Substitutions in a minibinder against an imidazole-4-carboxamide isomerase

The target was 1-(5-phosphoribosyl)-5-[(5-phosphoribosylamino)methylideneamino]imidazole-4-carboxamide isomerase.

Target sequence: MKQNLIVMLTFNDETVKNAKECFLACKDLPVKDWGFKDIGLPRDEMVDLVKTMKAEGKVTNLEIVSLSEEEGLAGAKIAVEAGFDVLMGTVYYDSIRDYLKGTGVKYYPFCGKVYGHPSILDGTIEEVTAHARELEAKGVDGIDLLSYRYTGDAVTLLGEVVKAVNIPVVSAGSIDTYERIMEVVGTGADGMTMGSALFAQKFKKDGSFRENLELVCDYMAKH

Starting binder sequence: NEAEVAERIRYIFLEAARTGDADEGLRQIRELRAAVEQEGASETDERRFDLVLESLQHLKERGER

Modelled complex:
């Protein structure tokens, strides 16, 4: 499977308190990209976890749940200081892009009209695809698309955004069935995030986080 | 129309988030939903309502922590 799986150590839109334990229990699995949110762990634990992931050769992703410029910029500073490889999310602001320029941290802002927590993605397909093109023109490194939080048809939107730009598109969140994995693959999106589905045991009832993740890894290897 | 419903839903959520009054947000969304459904809510309208109610419920639960 060519689509990249980004495993988020998050449940209910926050980083789980035992995130490091979950990572260490699964670090041997064929998952290159790991991440978590800026909510749920104190700063020193976030830094420790990033260092742990990088020591294991993983690509590290920070997803920002806050939508304000001030909070997004604060998240960008954390990403640089802690050594994250990717900042995902935020509403796009020039100040965030400019702060990240030259730091090595890649920037994948939200696309479309995003509000709420858990997030809601709104806008017409035309509006969202136009926004994706604007972000590409602004020089962002990729798109964080909240496909399954969209008010309309998620798969149609994701497919149209993938067609609209040449930069990577990641379908972030709410991928909690094998069917949704295959829907994302079918659009040609570059990646997907998965977190809550693994903690909620969506792939193996009464299975551990590791057992659920292992099933997803096995499924994606076959398809 | 759907654009007006979408703007109204977003406004209700943002106001609830600003004031911290998730219960008033829930009440207003449920009232709006009933009115829109009486006139024949679209599939998109129904999904907007489902998503915003989820976000308001989350706001309420965090406010009670």
């Amino acid at each position: 499977m060519k689509q990249n799986l980004i495993v988020m150590l998050t449940f209910n839109d926050e980083t789980v308190k035992n995130a490091k334990e979950c990572f260490l229990a699964c670090k041997d699995l064929p998952v290159k990209d790991w991440g978590f949110k800026d909510i749920g762990l104190p700063r020193d634990e976030m830094v420790d976890l990033v260092k742990t992931m990088k020591a294991e050769g993983k690509v590290t992703n920070l997803e920002i749940v806050s939508l304000s410029e001030e909070e997004g910029l604060a998240g960008a500073k954390i990403a640089v200081e802690a050594g994250f490889d990717v900042l995902m999310g935020t509403v796009y602001y020039d100040s965030i892009r400019d702060y990240l320029k030259g730091t090595g941290v890649k920037y994948y802002p939200f696309c479309g009209k995003v509000y709420g927590h858990p997030s809601i993605l709104d806008g017409t397909i035309e509006e969202v695809t136009a926004h994706a093109r604007e972000l590409e023109a602004k020089g962002v490194d990729g798109i964080d698309l909240l496909s399954y939080r969209y008010t309309g048809d998620a798969v149609t939107l994701l497919g149209e955004v993938v067609k609209a730009v040449n930069i990577p598109v990641v379908s972030a969140g709410s991928i909690d069935t094998y069917e949704r994995i295959m829907e994302v693959v079918g659009t040609g999106a570059d990646g997907m995030t998965m977190g809550s589905a693994l903690f909620a045991q969506k792939f193996k009832k009464d299975g551990s986080f590791r057992e659920n993740l292992e099933l997803v890894c096995d499924y994606m290897a076959k398809h | 129309n759907e654009a007006e419903v979408a703007e109204r839903i977003r406004y209700i959520f943002l106001e609830a988030a600003r004031t911290g009054d998730a219960d008033e947000g829930l009440r207003q969304i449920r009232e709006l939903r009933a009115a829109v459904e009486q006139e024949g809510a679209s599939e998109t309208d129904e999904r907007r309502f489902d998503l915003v109610l989820e976000s308001l419920q989350h706001l309420k639960e965090r406010g009670e922590r």

All structures and binding effects described here were predicted by computation, not measured.

1. The first mutant had aspartate in place of binder Leu51, which lay against target Ile120, Arg149 and Thr151. Our calculations indicated that this disfavored complex formation relative to the starting design, the current lead. No reliable placement emerged, probably because burying a carboxylate beside Ile120 is costly.

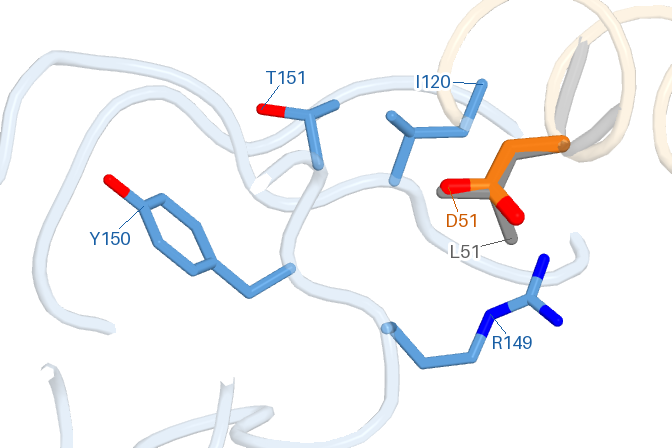
Aspartate in place of Leu51, overlaid on the earlier pose near target Ile120, Arg149 and Thr151, with the old side chain gray, the new orange and target residues blue. Only one of the repeated predictions is pictured each time, with dashes for its possible hydrogen bonds; only those that persist from model to model count as bonds in the text.

2. This mutant combined leucine in place of Phe13, aspartate in place of Glu54 and phenylalanine in place of Ser55. The old residues had, respectively, touched target Tyr115 and Gly116, paired with Arg149 and hydrogen-bonded to the Pro118 backbone. With these substitutions, the binder was predicted to hold the target far less firmly. Its position was unresolved. Lost aromatic packing, a shorter acid or crowding near Pro118 could each have contributed.

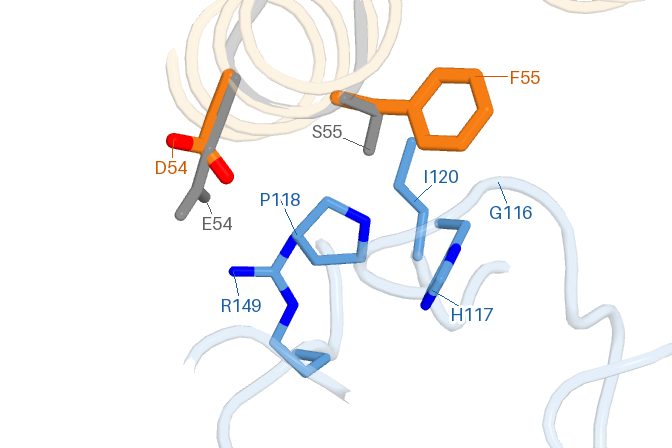
Phenylalanine in place of Ser55 and aspartate in place of Glu54, overlaid on the earlier pose near target Pro118, Ile120 and Arg149.

3. Threonine went in place of Ala6, a first-helix residue that only grazed target Asp122. The substitution appeared detrimental to predicted binding. No dependable complex was obtained, and so marginal a contact did not explain the result.

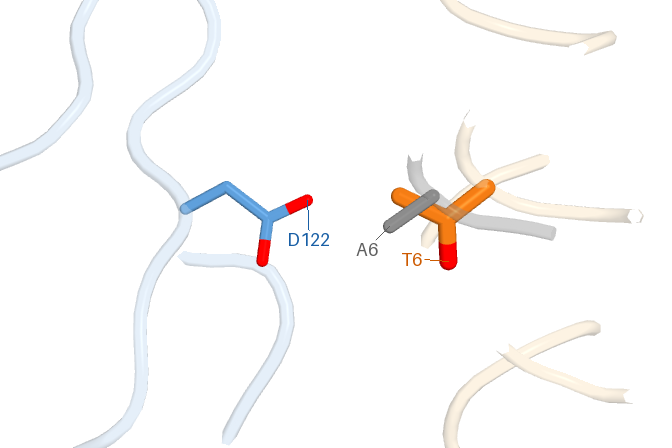
Threonine in place of Ala6, beside target Asp122.

4. Valine went in place of Arg47, which reached from the binder's third helix to hydrogen-bond with the backbone of target Tyr148 and Tyr150 and rest on Thr151. Model output for this mutant showed impaired binding. The bound geometry was uncertain, but a short, nonpolar side chain presumably could not replace those hydrogen bonds.

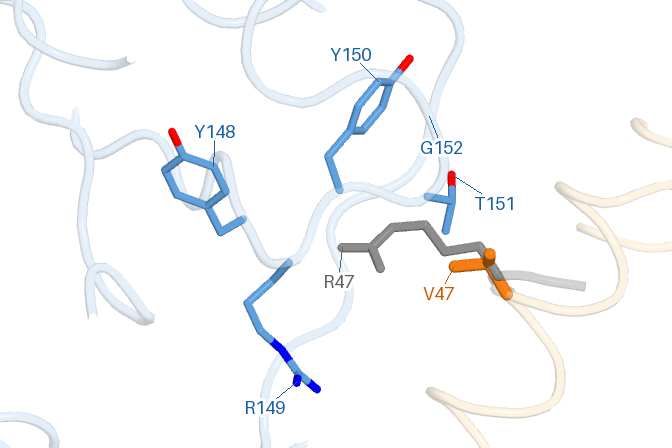
Valine in place of Arg47, near target Tyr148, Tyr150 and Thr151.

5. The next mutant carried histidine in place of Arg48, which formed a salt bridge with target Asp122 and leaned on Thr151. Our calculations indicated that the substitution disfavored complex formation. The binder could not be placed reliably. Histidine, shorter and mostly uncharged, was probably a poor partner for the aspartate.

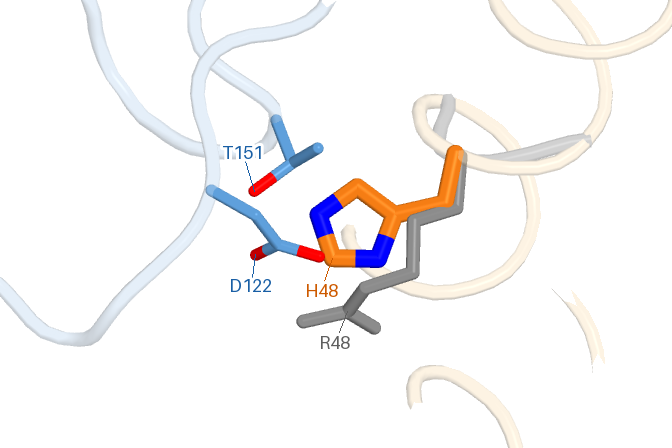
Histidine in place of Arg48, overlaid on the earlier pose beside target Asp122 and Thr151.

6. Histidine was tried in place of Leu51, the residue nestled among target Ile120, Arg149 and Thr151. With histidine there, the modelled binder held the target less firmly. As with aspartate, no clear arrangement emerged, suggesting that this patch preferred an aliphatic side chain to a polar one.

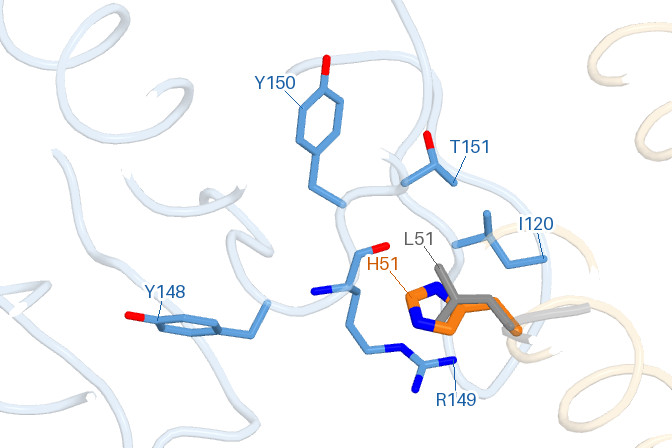
Histidine in place of Leu51, near target Ile120, Arg149 and Thr151.

7. Leucine went in place of His58, which sat against target His117 and Pro118. It appeared highly beneficial to predicted binding, and the mutant became the current lead. Leu58 kept only the Pro118 contact. Elsewhere, binder Ser55 gained a hydrogen bond to target Arg149, and binder Arg62 stopped packing against target Glu14. In this background, a nonpolar fit to the proline ring or the new hydrogen bond may have helped.

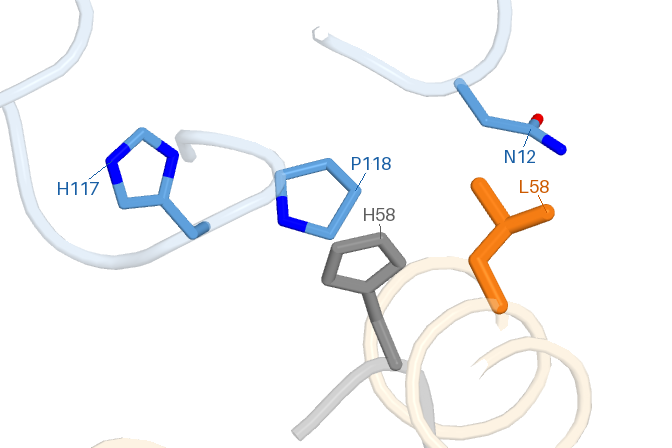
Leucine in place of His58, near target Asn12, His117 and Pro118.

8. Arginine went in place of Leu14, which brushed target Tyr115 and Gly116 from the first helix. Model output showed severely impaired binding compared with the current lead. No trustworthy pose resulted. The faint original contacts did not account for this, though a long, charged side chain might have disturbed the binder's own helix packing.

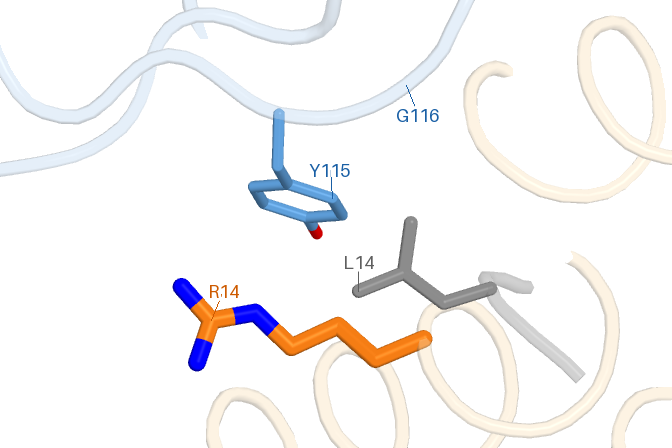
Arginine in place of Leu14, beside target Tyr115 and Gly116.

9. This mutant had tryptophan in place of both Leu51 and Glu54, and leucine in place of Val52. Leu51 and Val52 had covered target Ile120, while Glu54 paired with target Arg149. Our calculations indicated that the set strongly disfavored complex formation. Its contacts could not be assigned. Added bulk and removal of the acid were plausible causes, but could not be separated.

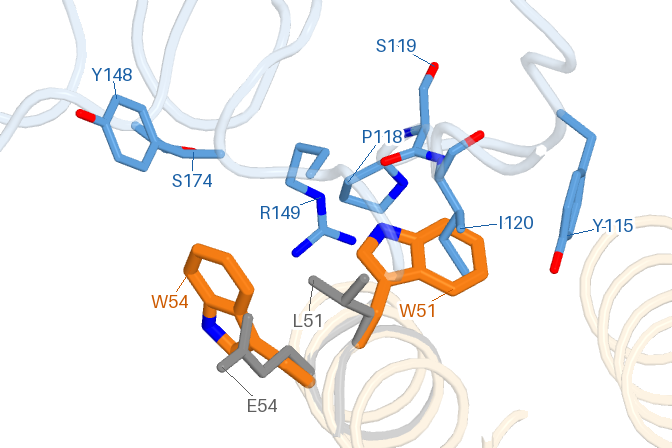
Tryptophan in place of Leu51 and Glu54, overlaid on the earlier pose near target Pro118, Ile120 and Arg149.

10. Glutamate went in place of Arg48, which still bridged to target Asp122 and touched Thr151. With this charge reversal, the binder was predicted to hold the target less firmly. It adopted a different pose, with Glu48 hydrogen-bonded to target His117. Together with the histidine mutant, this suggested that Asp122 needed a positive partner.

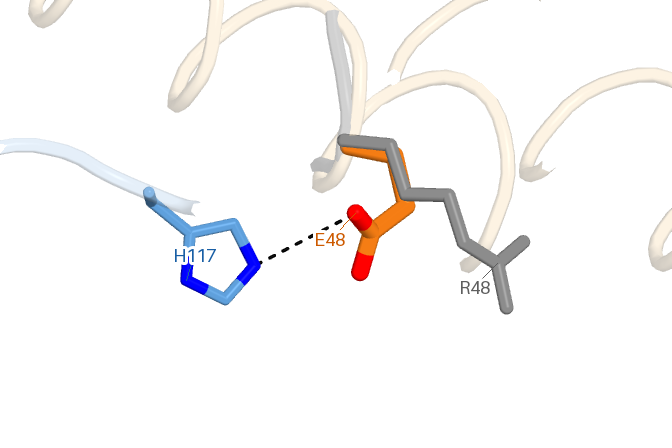
Glutamate in place of Arg48, near target His117, with the old binder overlaid on the new pose.

11. Histidine went in place of Arg47, the hydrogen-bond donor to the target backbone at Tyr148 and Tyr150. The substitution appeared detrimental to computed binding. His47 retained the Tyr150 bond and the packing against target Thr151 but lost the Tyr148 bond, probably for lack of reach.

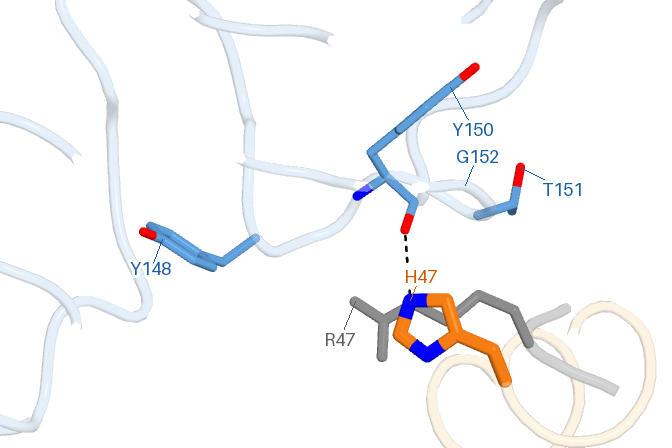
Histidine in place of Arg47, near target Tyr148, Tyr150 and Thr151.

12. Tyrosine went in place of Phe13, which in the current lead contacted target Tyr115, Gly116 and Ile120. Model output showed improved binding, and this mutant, retaining Leu58, became the current lead. Tyr13 kept Tyr115 and Gly116, left Ile120 and hydrogen-bonded to the backbone of target His117. Binder Leu58 now touched His117 too, while binder Ser55 lost its bond to target Arg149. The hydroxyl likely added a polar anchor while the ring preserved most of the packing.

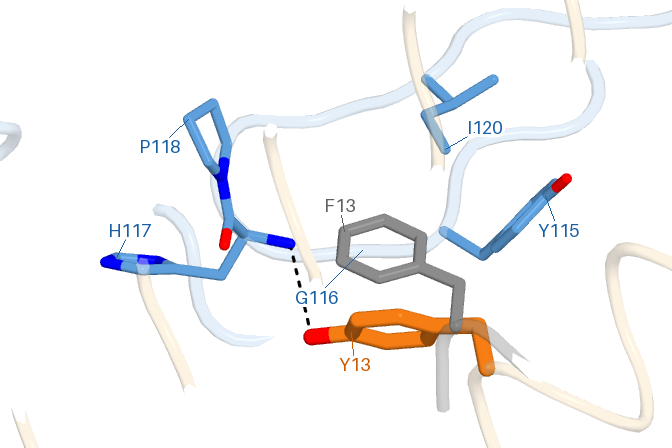
Tyrosine in place of Phe13, near target Tyr115, Gly116 and His117.

13. The next mutant combined leucine in place of Tyr13, threonine in place of Arg47 and tyrosine in place of Ser55. Each old residue had hydrogen-bonded to the target backbone: Tyr13 at His117, Arg47 at Tyr148 and Tyr150, and Ser55 at Pro118. Our calculations indicated that the combination strongly disfavored complex formation. No convincing pose remained, perhaps because several anchors were altered at once.

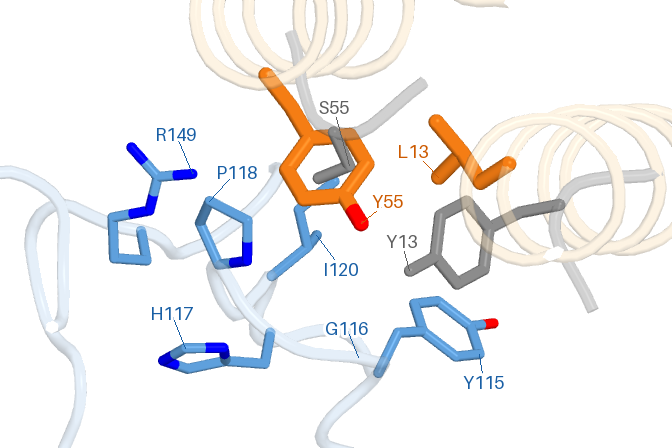
Tyrosine in place of Ser55 and leucine in place of Tyr13, near target Tyr115, His117 and Pro118.

14. Alanine went in place of Gln38, a second-helix residue without persistent target contacts. With alanine, the modelled binder held the target about as firmly, and the current lead was kept. Ala38 also stayed off the interface, which probably explained the indifference.

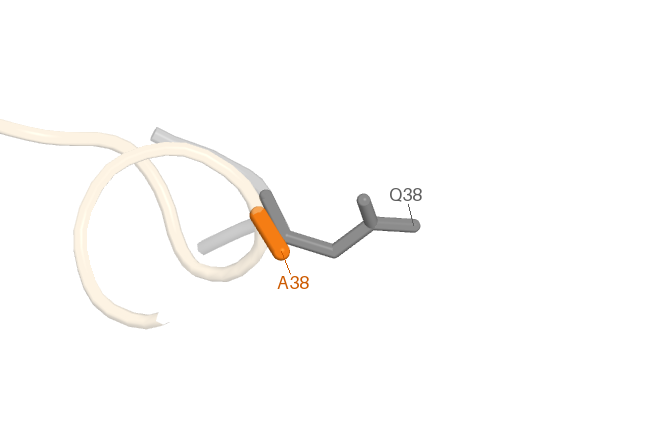
Alanine in place of Gln38, with no target residue close enough to show.

15. Tyrosine was tried in place of Arg47, which bonded to the backbone of target Tyr148 and Tyr150. It appeared very detrimental to predicted binding. Tyr47 lost those bonds and only skimmed target Thr151, while binder Leu58 traded target His117 for Asn12. A rigid ring apparently could not mimic arginine's flexible chain and hydrogen-bonding tip.

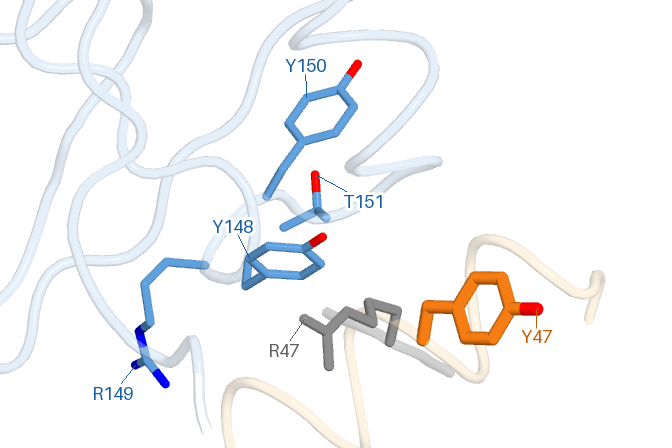
Tyrosine in place of Arg47, near target Tyr148, Tyr150 and Thr151.

16. Proline went in place of Glu43, which made no lasting contact with the target. Model output showed essentially unaltered binding, and the substitution was not carried forward. Pro43 likewise did not engage the target. It sat at the start of the third helix, where proline is often tolerated.

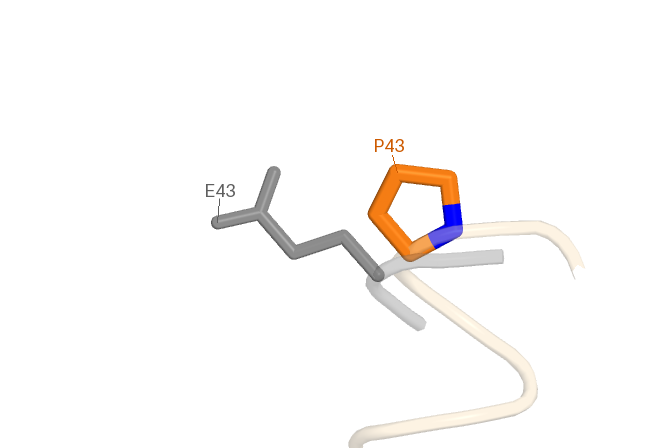
Proline in place of Glu43, with no target residue near enough to draw.

17. This mutant had glutamine in place of Tyr11, alanine in place of Gln38 and histidine in place of Leu58. Only Leu58 had consistently touched the target, at His117 and Pro118. Our calculations indicated that the combination favored complex formation, and it became the current lead. His58 kept both contacts, Gln11 and Ala38 made no steady ones, and binder Arg62 lost its salt bridge to target Glu14. These contacts did not explain the gain. Ala38 alone had been neutral, Gln11 was never tested alone, and histidine had earlier been far inferior to leucine, so no single substitution could be credited.

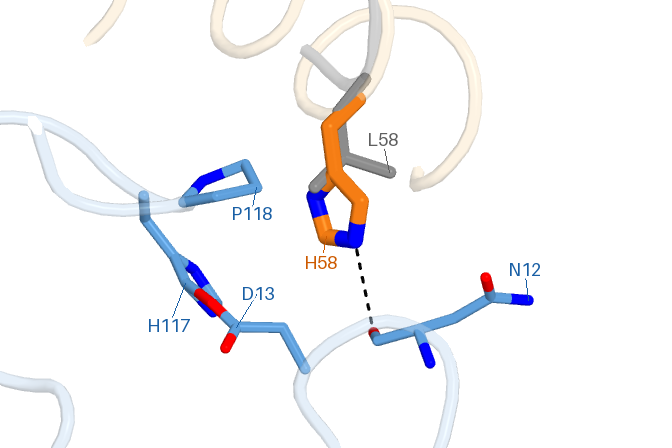
Histidine in place of Leu58, near target Asn12, His117 and Pro118.

Mutant 17 was the best design overall, with a confidently modelled interface and far better predicted binding than the start. It carried glutamine in place of Tyr11, tyrosine in place of Phe13 and alanine in place of Gln38, with position 58 back at histidine.

Final binder sequence: NEAEVAERIRQIYLEAARTGDADEGLRQIRELRAAVEAEGASETDERRFDLVLESLQHLKERGER

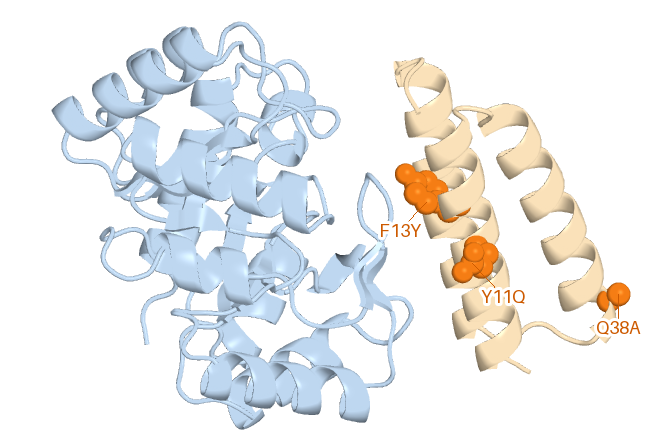
The whole final complex, with the target pale blue, the binder pale orange and side chains that differ from the start as orange spheres.

The predictions favored a binder that paired nonpolar packing around target Ile120 with hydrogen bonds to the target's backbone. On the binder, that meant arginine at 47 to reach target Tyr148 and Tyr150, arginine at 48 to pair with target Asp122, leucine at 51 against target Ile120, and tyrosine at 13 to lie on target Tyr115 while bonding to His117. Binder Val52, Glu54 and Ser55 added a compact nonpolar group, an acid and a small hydrogen-bond donor, although they were changed only in combinations. Binder Arg10 and Thr44 also made contacts but were never varied. The choice between leucine and histidine at 58 may depend on the surrounding sequence.

The predictions disfavored polar residues at binder position 51, shorter or aromatic replacements at 47, loss of positive charge at 48, and combinations that added bulk to the third helix's contact face. Threonine at 6 and arginine at 14 were also costly despite lying at the interface's edge, whereas positions 38 and 43 tolerated the substitutions tried.